The target was LYR motif-containing protein 2 from Daphnia.

Target sequence: MSSRIPKKVLTLKQFMLRQEVLNLYREVLRTAQKLDGDQKSEIIKWARSDFETHRSQTNEETIRGLLINGRQMVKELQSTIKKTM

Starting minibinder sequence: NERKEQLLIRAKMYYKLYRIIARSGGKPNPKLRRGLGEVAVSVLEDAAEESEGKKEEISEALSRLKSILSSGVDPSSFLEAFRDALRILES

Predicted starting complex, target first:
């Protein structure tokens, strides 16, 4: 690729959504730190696999759906851990 | 029904978390497992309210799930019952 002209335009909205996905993933990791070894490892493994599966996603509607469901899941997981530990 | 489908997606996420906690070989965490099961059933109940048909089948499946969960019985029984309820709701 010898051209200096990038034709891919990443909107500010798309950039911000990718940052929100990264932040959600980090929040899942932080939440998993409250669990014991094997449970922590398996949740991190699951979260990493899910993140990598959707890493290349650029469709805004799809990303927003993932964020809505993921944020609700994290909220409930955090609440459940708090109530049971 | 789009709302029902979104609730089922979320219920499956909580089912997967329950399964992870139930199958991990480390220190047992039965209270967290029960809590995740309760959230999963609650979301499944919300999805059931969006269903038009099979009211009696759905009600029986949910009642069985709640009974298994409250008894503190084998996680495998809960997992099996949850999959059965999902099949009814998705059919």
């Amino acid at each position: 690729m010898s051209s200096r002209i990038p034709k891919k335009v990443l909107t500010l909205k798309q950039f911000m959504l990718r940052q929100e996905v990264l932040n959600l993933y980090r929040e899942v990791l932080r939440t998993a730190q409250k669990l014991d070894g094997d449970q922590k490892s398996e949740i991190i493994k699951w979260a990493r696999s899910d993140f990598e599966t959707h890493r290349s996603q650029t469709n805004e509607e799809t990303i927003r759906g993932l964020l809505i469901n993921g944020r609700q899941m994290v909220k409930e997981l955090q609440s459940t851990i708090k109530k049971t530990m | 029904n789009e709302r029902k489908e979104q609730l089922l997606i979320r219920a499956k996420m909580y089912y997967k978390l329950y399964r992870i906690i139930a199958r991990s070989g480390g220190k047992p965490n039965p209270k967290l497992r029960r809590g995740l099961g309760e959230v999963a059933v609650s979301v499944l109940e919300d999805a059931a309210e969006e269903s038009e048909g099979k009211k009696e089948e759905i009600s029986e499946a949910l009642s069985r799930l709640k009974s298994i969960l409250s008894s503190g019985v084998d996680p495998s029984s809960f997992l099996e019952a949850f999959r059965d309820a999902l099949r009814i709701l998705e059919s």

Nothing here rests on binding measurements; every structure and outcome was computed.

## Variant 1: K27F and K31D

The binder replacements K27F and K31D made predicted binding much weaker. K27, in a loop, had grazed the target's Q39, while K31, in helix 2, had rested against the target's T84. The variant could not be placed reliably on the target. Losing both lysines may have been costly beside a surface bearing acidic residues, but the two effects could not be separated. The starting design remained the template for further changes.

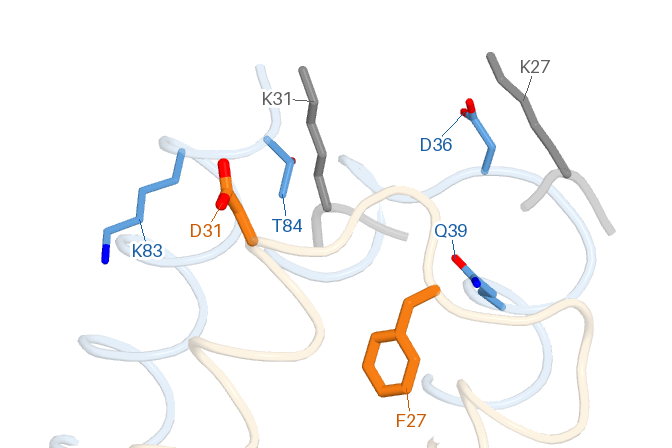
Binder replacements K31D and K27F are shown near target residues D36, Q39, K83 and T84, with old side chains in gray, new ones in orange and the target's residues in blue. The close-ups each come from a single predicted structure, whose polar contacts are dashed; the description keeps to bonds found in a majority of the models.

## Variant 2: L17I and P28R

With L17I and P28R, the binder outperformed the template in silico. L17, in helix 1, had sat against a hydrophobic patch formed by the target's I43, W46 and M73. Isoleucine kept those partners and also reached L77, suggesting a fuller fit. In the binder's loop, R28 brushed the target's D36 and G37, where proline had made no lasting contact.

Binder I21 gained a backbone hydrogen bond to target Q39, while bonds from binder Y14 and G26 to target Q72 and D38, respectively, disappeared. Both replacements entered the template.

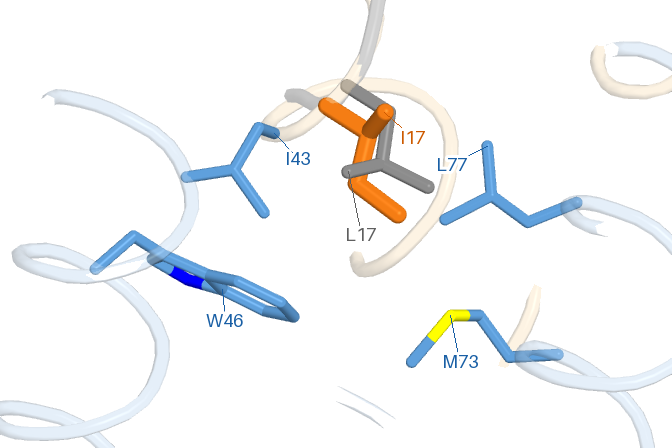
Binder replacement L17I is shown with target residues I43, W46, M73 and L77.

## Variant 3: E2F and I21F

Combining E2F with I21F was predicted to be harmful. Binder position 2 stayed clear of the target with either side chain. Farther along helix 1, F21 still met the target's Q39 and added L35 and I43, but the backbone hydrogen bond to Q39 was gone. The bulky ring may have shifted this end of the helix, at a cost its wider contact did not repay. The template was unchanged.

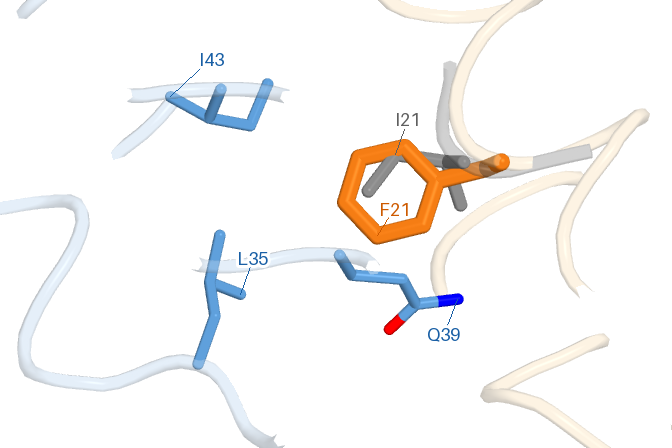
Binder replacement I21F is shown with target residues L35, Q39 and I43.

## Variant 4: I20R, R28Y and L32N

The variant carrying I20R, R28Y and L32N underperformed badly in silico and yielded no dependable complex. In the template, I20 of helix 1 had covered the target's E42, I43 and W46, and L32 of helix 2 had covered T80 and I81. Loop residue R28 had been marginal. Putting charged or polar groups at both hydrophobic sites probably removed much of the benefit of shielding them from water. None of the replacements was kept.

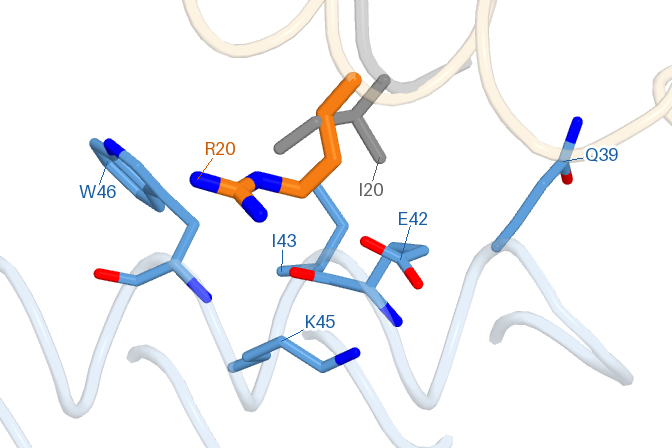
Binder replacement I20R is shown with target residues Q39, E42, I43, K45 and W46, with the variant superimposed on the earlier design's pose.

## Variant 5: I17D and R23L

Predicted binding fell sharply with I17D and R23L, both in helix 1, and no credible binding arrangement emerged. Aspartate brought a charge to the position facing the target's I43, W46, M73 and L77, none of which could neutralize it. Leucine, meanwhile, could not reproduce the salt bridge between binder R23 and target E42. Either change could have contributed, and both were discarded.

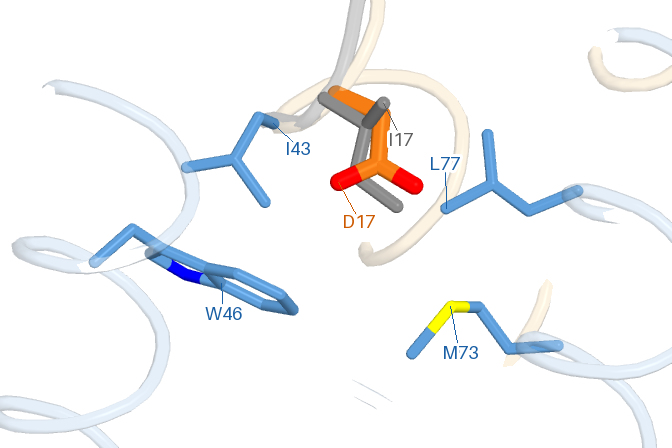
Binder replacement I17D is shown with target residues I43, W46, M73 and L77, with the variant overlaid on the earlier design's pose.

## Variant 6: Q6L, R10H and K16G

Three replacements in helix 1, Q6L, R10H and K16G, were together predicted to be very harmful. Binder Q6 had hydrogen-bonded to the target's N69, R10 had lain against Q72, and K16 had skimmed W46. The variant's position on the target was uncertain, leaving no new contacts to compare. Histidine's shorter reach and glycine's tendency to loosen helices were possible causes. The template stood.

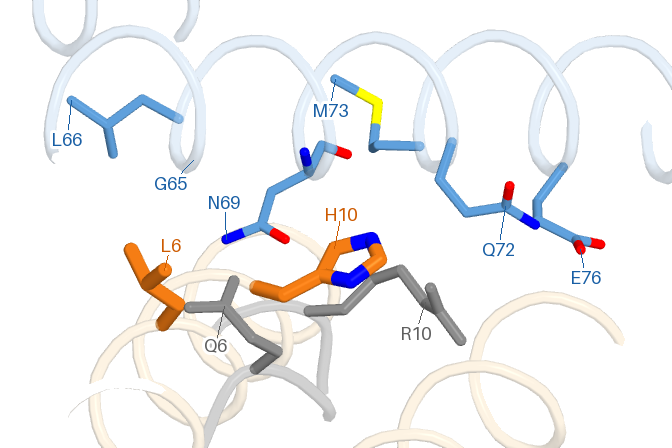
Binder replacements R10H and Q6L are shown with target residues G65, L66, N69, Q72, M73 and E76.

## Variant 7: Y14F, I17M and R28Y

Predicted binding became stronger with Y14F, I17M and R28Y. Removing the hydroxyl at position 14 of helix 1 sacrificed a hydrogen bond to the target's E76, but the ring now met L77 as well as M73 and E76. Flexible M17 kept the target's I43, W46 and L77, though not M73. Y28 had no persistent partner.

Nearby, binder R10 gained a salt bridge to target E76, a hydrogen bond to N69 and contact with M73. These gains may have outweighed the loss of binder I21's bond to target Q39 and binder L32's contact with target T80. No single replacement could be credited, and all three passed into the template.

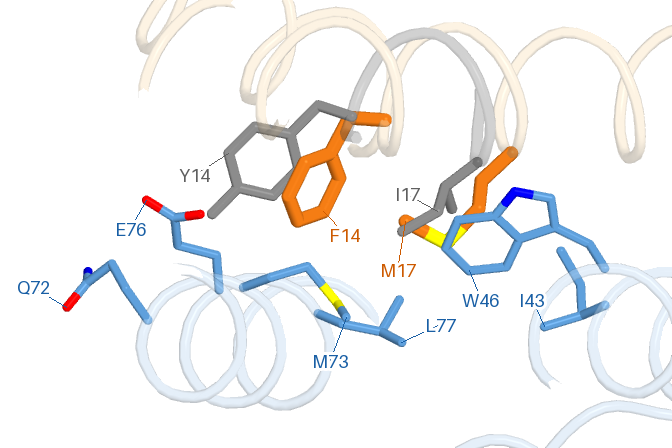
Binder replacements I17M and Y14F are shown with target residues I43, W46, Q72, M73, E76 and L77.

## Variant 8: R10H, F14Y and K16T

Introducing R10H, F14Y and K16T into helix 1 greatly weakened predicted binding and left the complex unresolved. Histidine, short and mostly neutral, was unlikely to span the target's N69 and E76 as arginine had. Tyrosine returned a hydroxyl to the ring facing the target's M73, E76 and L77. Threonine, less suited to helices than lysine, replaced a residue only lightly in touch with target W46. The variant was set aside.

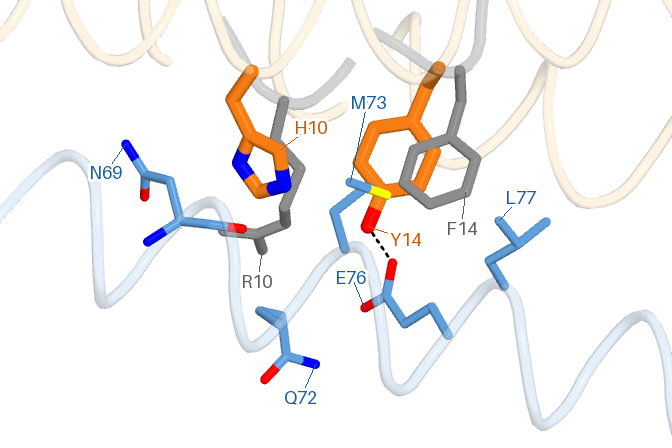
Binder replacements R10H and F14Y are shown with target residues N69, Q72, M73, E76 and L77.

## Variant 9: F14H, V43T and L86I

F14H, V43T and L86I produced a variant that fell far below the template in silico. The smaller, more polar H14 ring kept the target's M73 and E76 but missed L77. In binder helix 2, T43 lost valine's faint contact with target E76, while position 86 in helix 4 remained outside the interface.

Binder R10 also ceased to nestle against target N69 and M73, and Q6 lost its backbone bond to N69. New contacts from binder M13 and M17 apparently did not compensate, and the template was retained.

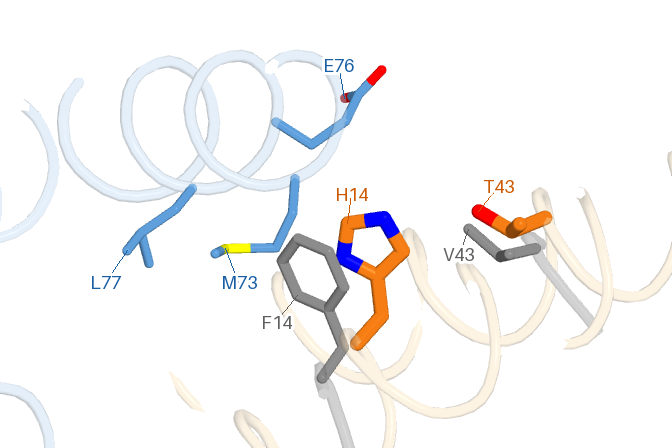
Binder replacements F14H and V43T are shown with target residues M73, E76 and L77.

## Variant 10: M17E, K27P and K31A

The combination of M17E, K27P and K31A was predicted to be severely harmful, and it gave no trustworthy placement. Like the earlier aspartate, E17 presented a charge to the target's hydrophobic I43, W46 and L77. Proline constrained the binder loop where K27's backbone had hydrogen-bonded to target Q39, and alanine removed most of the side chain that had met target T84. None was carried forward.

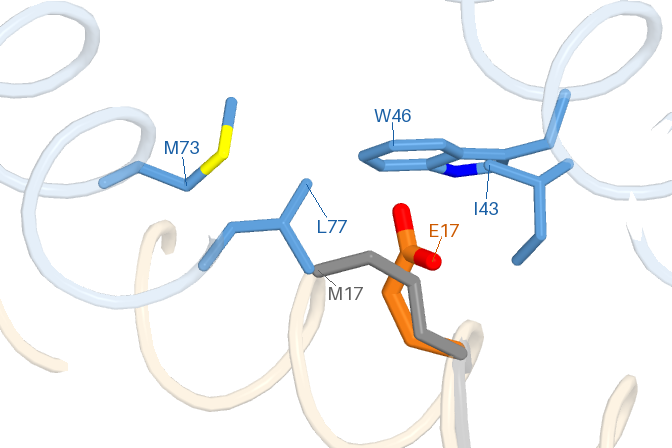
Binder replacement M17E is shown with target residues I43, W46, M73 and L77, with the variant superimposed on the earlier design's pose.

## Variant 11: E2F, I9N and Y28R

E2F, I9N and Y28R were jointly predicted to be helpful. Their own contacts explained little. In helix 1, F2 just reached the target's G65, and N9 grazed N69 as isoleucine had. Loop position 28 had no consistent partner before or after.

Elsewhere, binder Q6 gained a hydrogen bond to the backbone of target G65, and binder M17 gained contact with target M73, so helix 1 may have settled more snugly. This variant became the template.

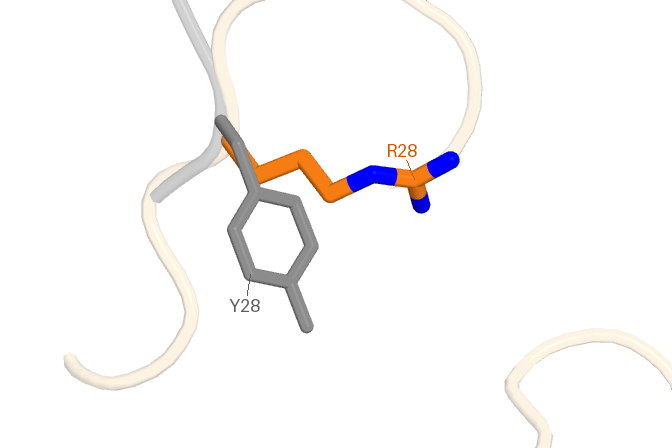
Binder replacement Y28R is shown, with no target residue close enough to be drawn.

## Variant 12: Q6L, F14Y and L36M

Predicted binding was weaker after Q6L, F14Y and L36M. Binder L6 traded the hydrogen bond to the target's G65 for nonpolar contact there, while keeping its backbone bond to N69. Y14 formed hydrogen bonds to the backbone of target Q72 and M73 but lost L77, which M36 of helix 2 now reached in addition to T80.

Binder R10 lost both its salt bridge to target E76 and its contact with M73, perhaps a greater cost than the new bonds could cover. The template did not change.

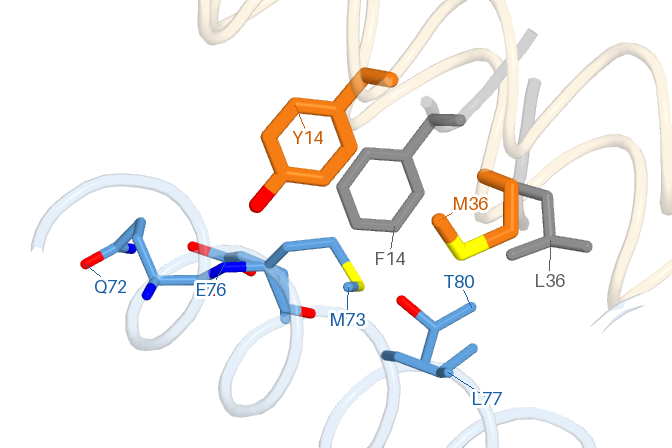
Binder replacements F14Y and L36M are shown with target residues Q72, M73, E76, L77 and T80.

## Variant 13: F14Y, R19E and K54H

A variant with F14Y, R19E and K54H underperformed the template by a wide margin in silico. Binder positions 19, in helix 1, and 54, in a loop, made no sustained target contact with either residue, although the changes in charge could have acted indirectly. Y14 hydrogen-bonded to the target's E76 but again missed L77. Binder R10 lost its bond to target N69 and its contact with M73, and Q6 lost its bond to G65. These replacements were dropped.

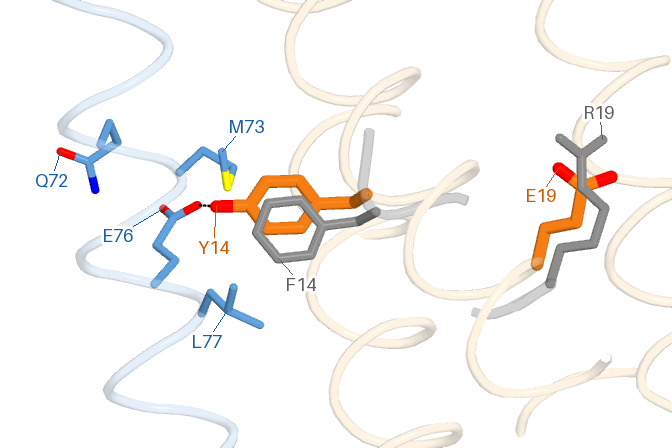
Binder replacements F14Y and R19E are shown with target residues Q72, M73, E76 and L77.

## Variant 14: F14Y and N29S

Pairing F14Y with N29S left predicted binding far weaker. Y14 kept the target's M73 and E76 but not L77. In the binder's loop, the shorter S29 only brushed target Q39, to which asparagine had hydrogen-bonded. Binder R28 gained a salt bridge to target D36, but R10 lost M73 and its salt bridge to E76, and M17 lost I43. A gain at the rim seemed a poor exchange for losses at the center, and the template was kept.

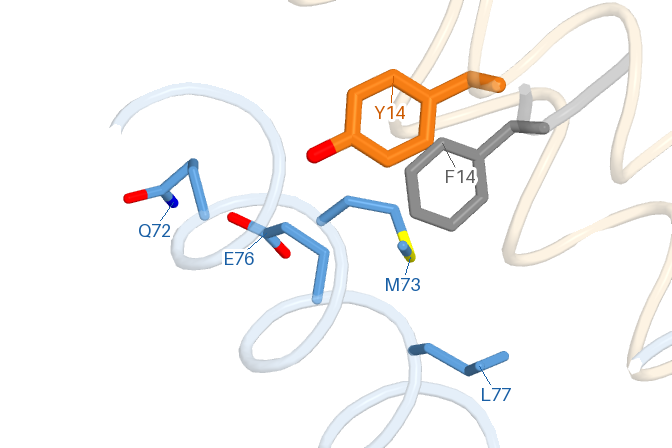
Binder replacement F14Y is shown with target residues Q72, M73, E76 and L77.

## Variant 15: F14Y and L36M

Together, F14Y and L36M were predicted to be highly harmful. As in variant 12, binder M36 reached the target's L77 while Y14 did not, and R10 lost M73 and the E76 salt bridge. Binder Q6 also lost its bond to target G65. The recurring pattern suggested that the hydroxyl changed how the ring sat and disturbed neighboring R10.

Variant 12 differed only by Q6L and had fared less badly, so leucine at position 6 appeared to soften the loss in this setting. The template again stayed in place.

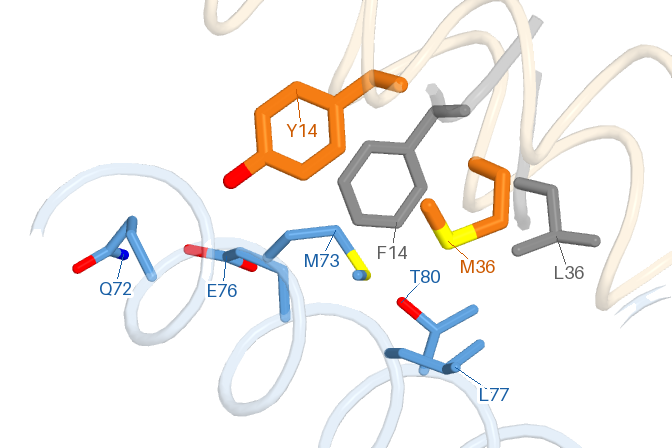
Binder replacements F14Y and L36M are shown with target residues Q72, M73, E76, L77 and T80.

## Variant 16: F14M, M17I and L32I

With F14M, M17I and L32I, the binder underperformed in silico, although all three positions stayed hydrophobic. M14 made only glancing contact with the target's M73, and I17 kept I43 and W46 but lost M73 and L77. In helix 2, I32 met target T80 and T84 instead of I81. Binder R10 once more lost target M73 and the E76 salt bridge.

Isoleucine at position 17 had covered the whole patch in variant 2, so its fit probably depended on its neighbors. The variant was not adopted.

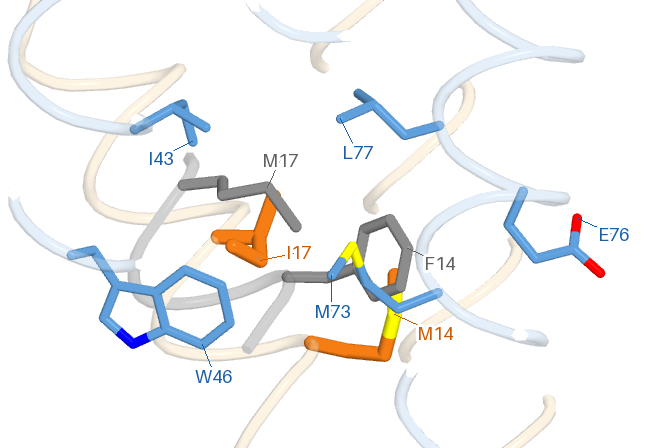
Binder replacements M17I and F14M are shown with target residues I43, W46, M73, E76 and L77.

## Variant 17: R10Y, I20E and L36P

R10Y, I20E and L36P caused a steep drop in predicted binding, with no convincing complex. Tyrosine could not supply R10's salt bridge to the target's E76. Glutamate at binder position 20 put a negative charge where isoleucine had faced the target's acidic E42 and hydrophobic I43 and W46. Proline risked kinking helix 2 where L36 had met target T80. Each was a plausible liability, and none was retained.

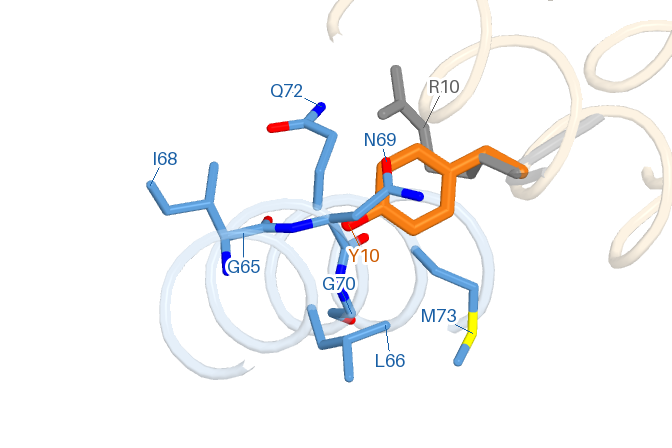
Binder replacement R10Y is shown with target residues G65, L66, I68, N69, G70, Q72 and M73, with the variant overlaid on the earlier design's pose.

## Variant 18: L32D, L36I and V43I

The helix 2 replacements L32D, L36I and V43I made predicted binding much weaker. The binder adopted a different pose, in which none of these positions held on to the target. Previously, L32 had met the target's I81, L36 had met T80, and V43 had skimmed E76. A charge opposite nonpolar I81 was the likeliest problem, though the isoleucines could also have disturbed the fit. The template was left as it was.

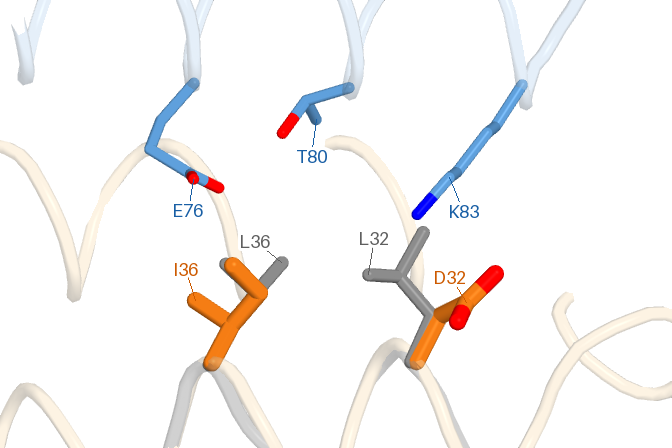
Binder replacements L32D and L36I are shown with target residues E76, T80 and K83, with the old binder superimposed on the new pose.

## Variant 19: K27L, K31I and L32P

The variant bearing K27L, K31I and L32P performed far worse in silico and also bound in an altered pose in the model. Loop position 27 remained out of contact, I31 lost the target's T84, and P32 lay against the target's W46 and S49 instead of I81. Proline may have distorted helix 2 while removing the leucine that helped to locate it. These replacements were not carried forward.

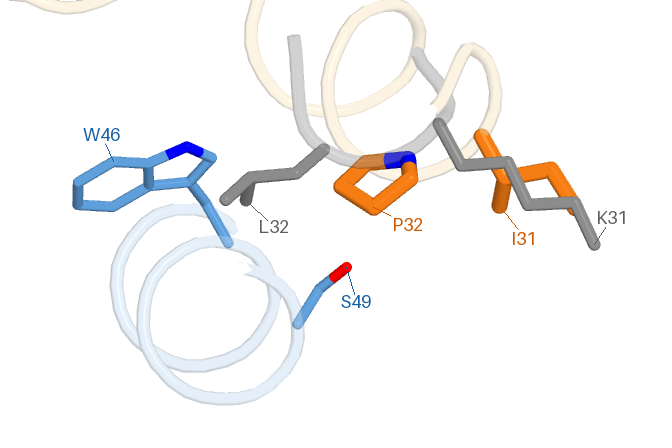
Binder replacements L32P and K31I are shown with target residues W46 and S49, with the old binder superimposed on the new pose.

## The best design and the target's preferences

Variant 11 was the best design overall. It differed from the start by E2F, I9N, Y14F, L17M and P28R, its predicted binding was far stronger, and its interface was modelled with confidence.

Final sequence: NFRKEQLLNRAKMFYKMYRIIARSGGKRNPKLRRGLGEVAVSVLEDAAEESEGKKEEISEALSRLKSILSSGVDPSSFLEAFRDALRILES

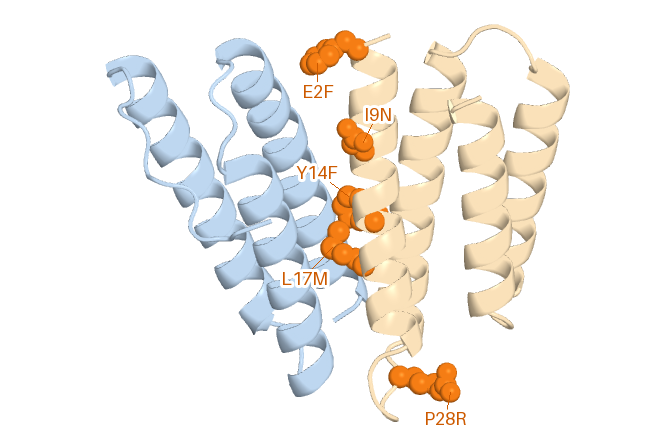
The whole final complex is shown with the target in pale blue, the binder in pale orange and the side chains that differ from the start as orange spheres.

The predictions favored a hydrophobic face on binder helix 1, formed by M13, F14, M17 and I20, against the target's I43, W46, M73 and L77. At position 14 they preferred phenylalanine: every variant that exchanged it for tyrosine, histidine or methionine fared worse, though always with other replacements present. Position 17 accepted leucine, isoleucine or methionine, depending on context.

Beside this core, the models favored a long, positively charged side chain at binder position 10, where arginine linked the target's N69 and E76. Binder Q6 and N29 added hydrogen bonds to target G65 and Q39, respectively, although glutamine at position 6 did not appear essential. On binder helix 2, the leucines at positions 32 and 36 supplied nonpolar cover for target I81 and T80, with K31 against T84.

The predictions argued against charges at binder positions 17 and 20, polar residues at 32, proline in helix 2, and extra hydrogen bonds at 14 gained at the expense of contact with target L77. Because replacements always came in groups, each of these preferences remained an inference.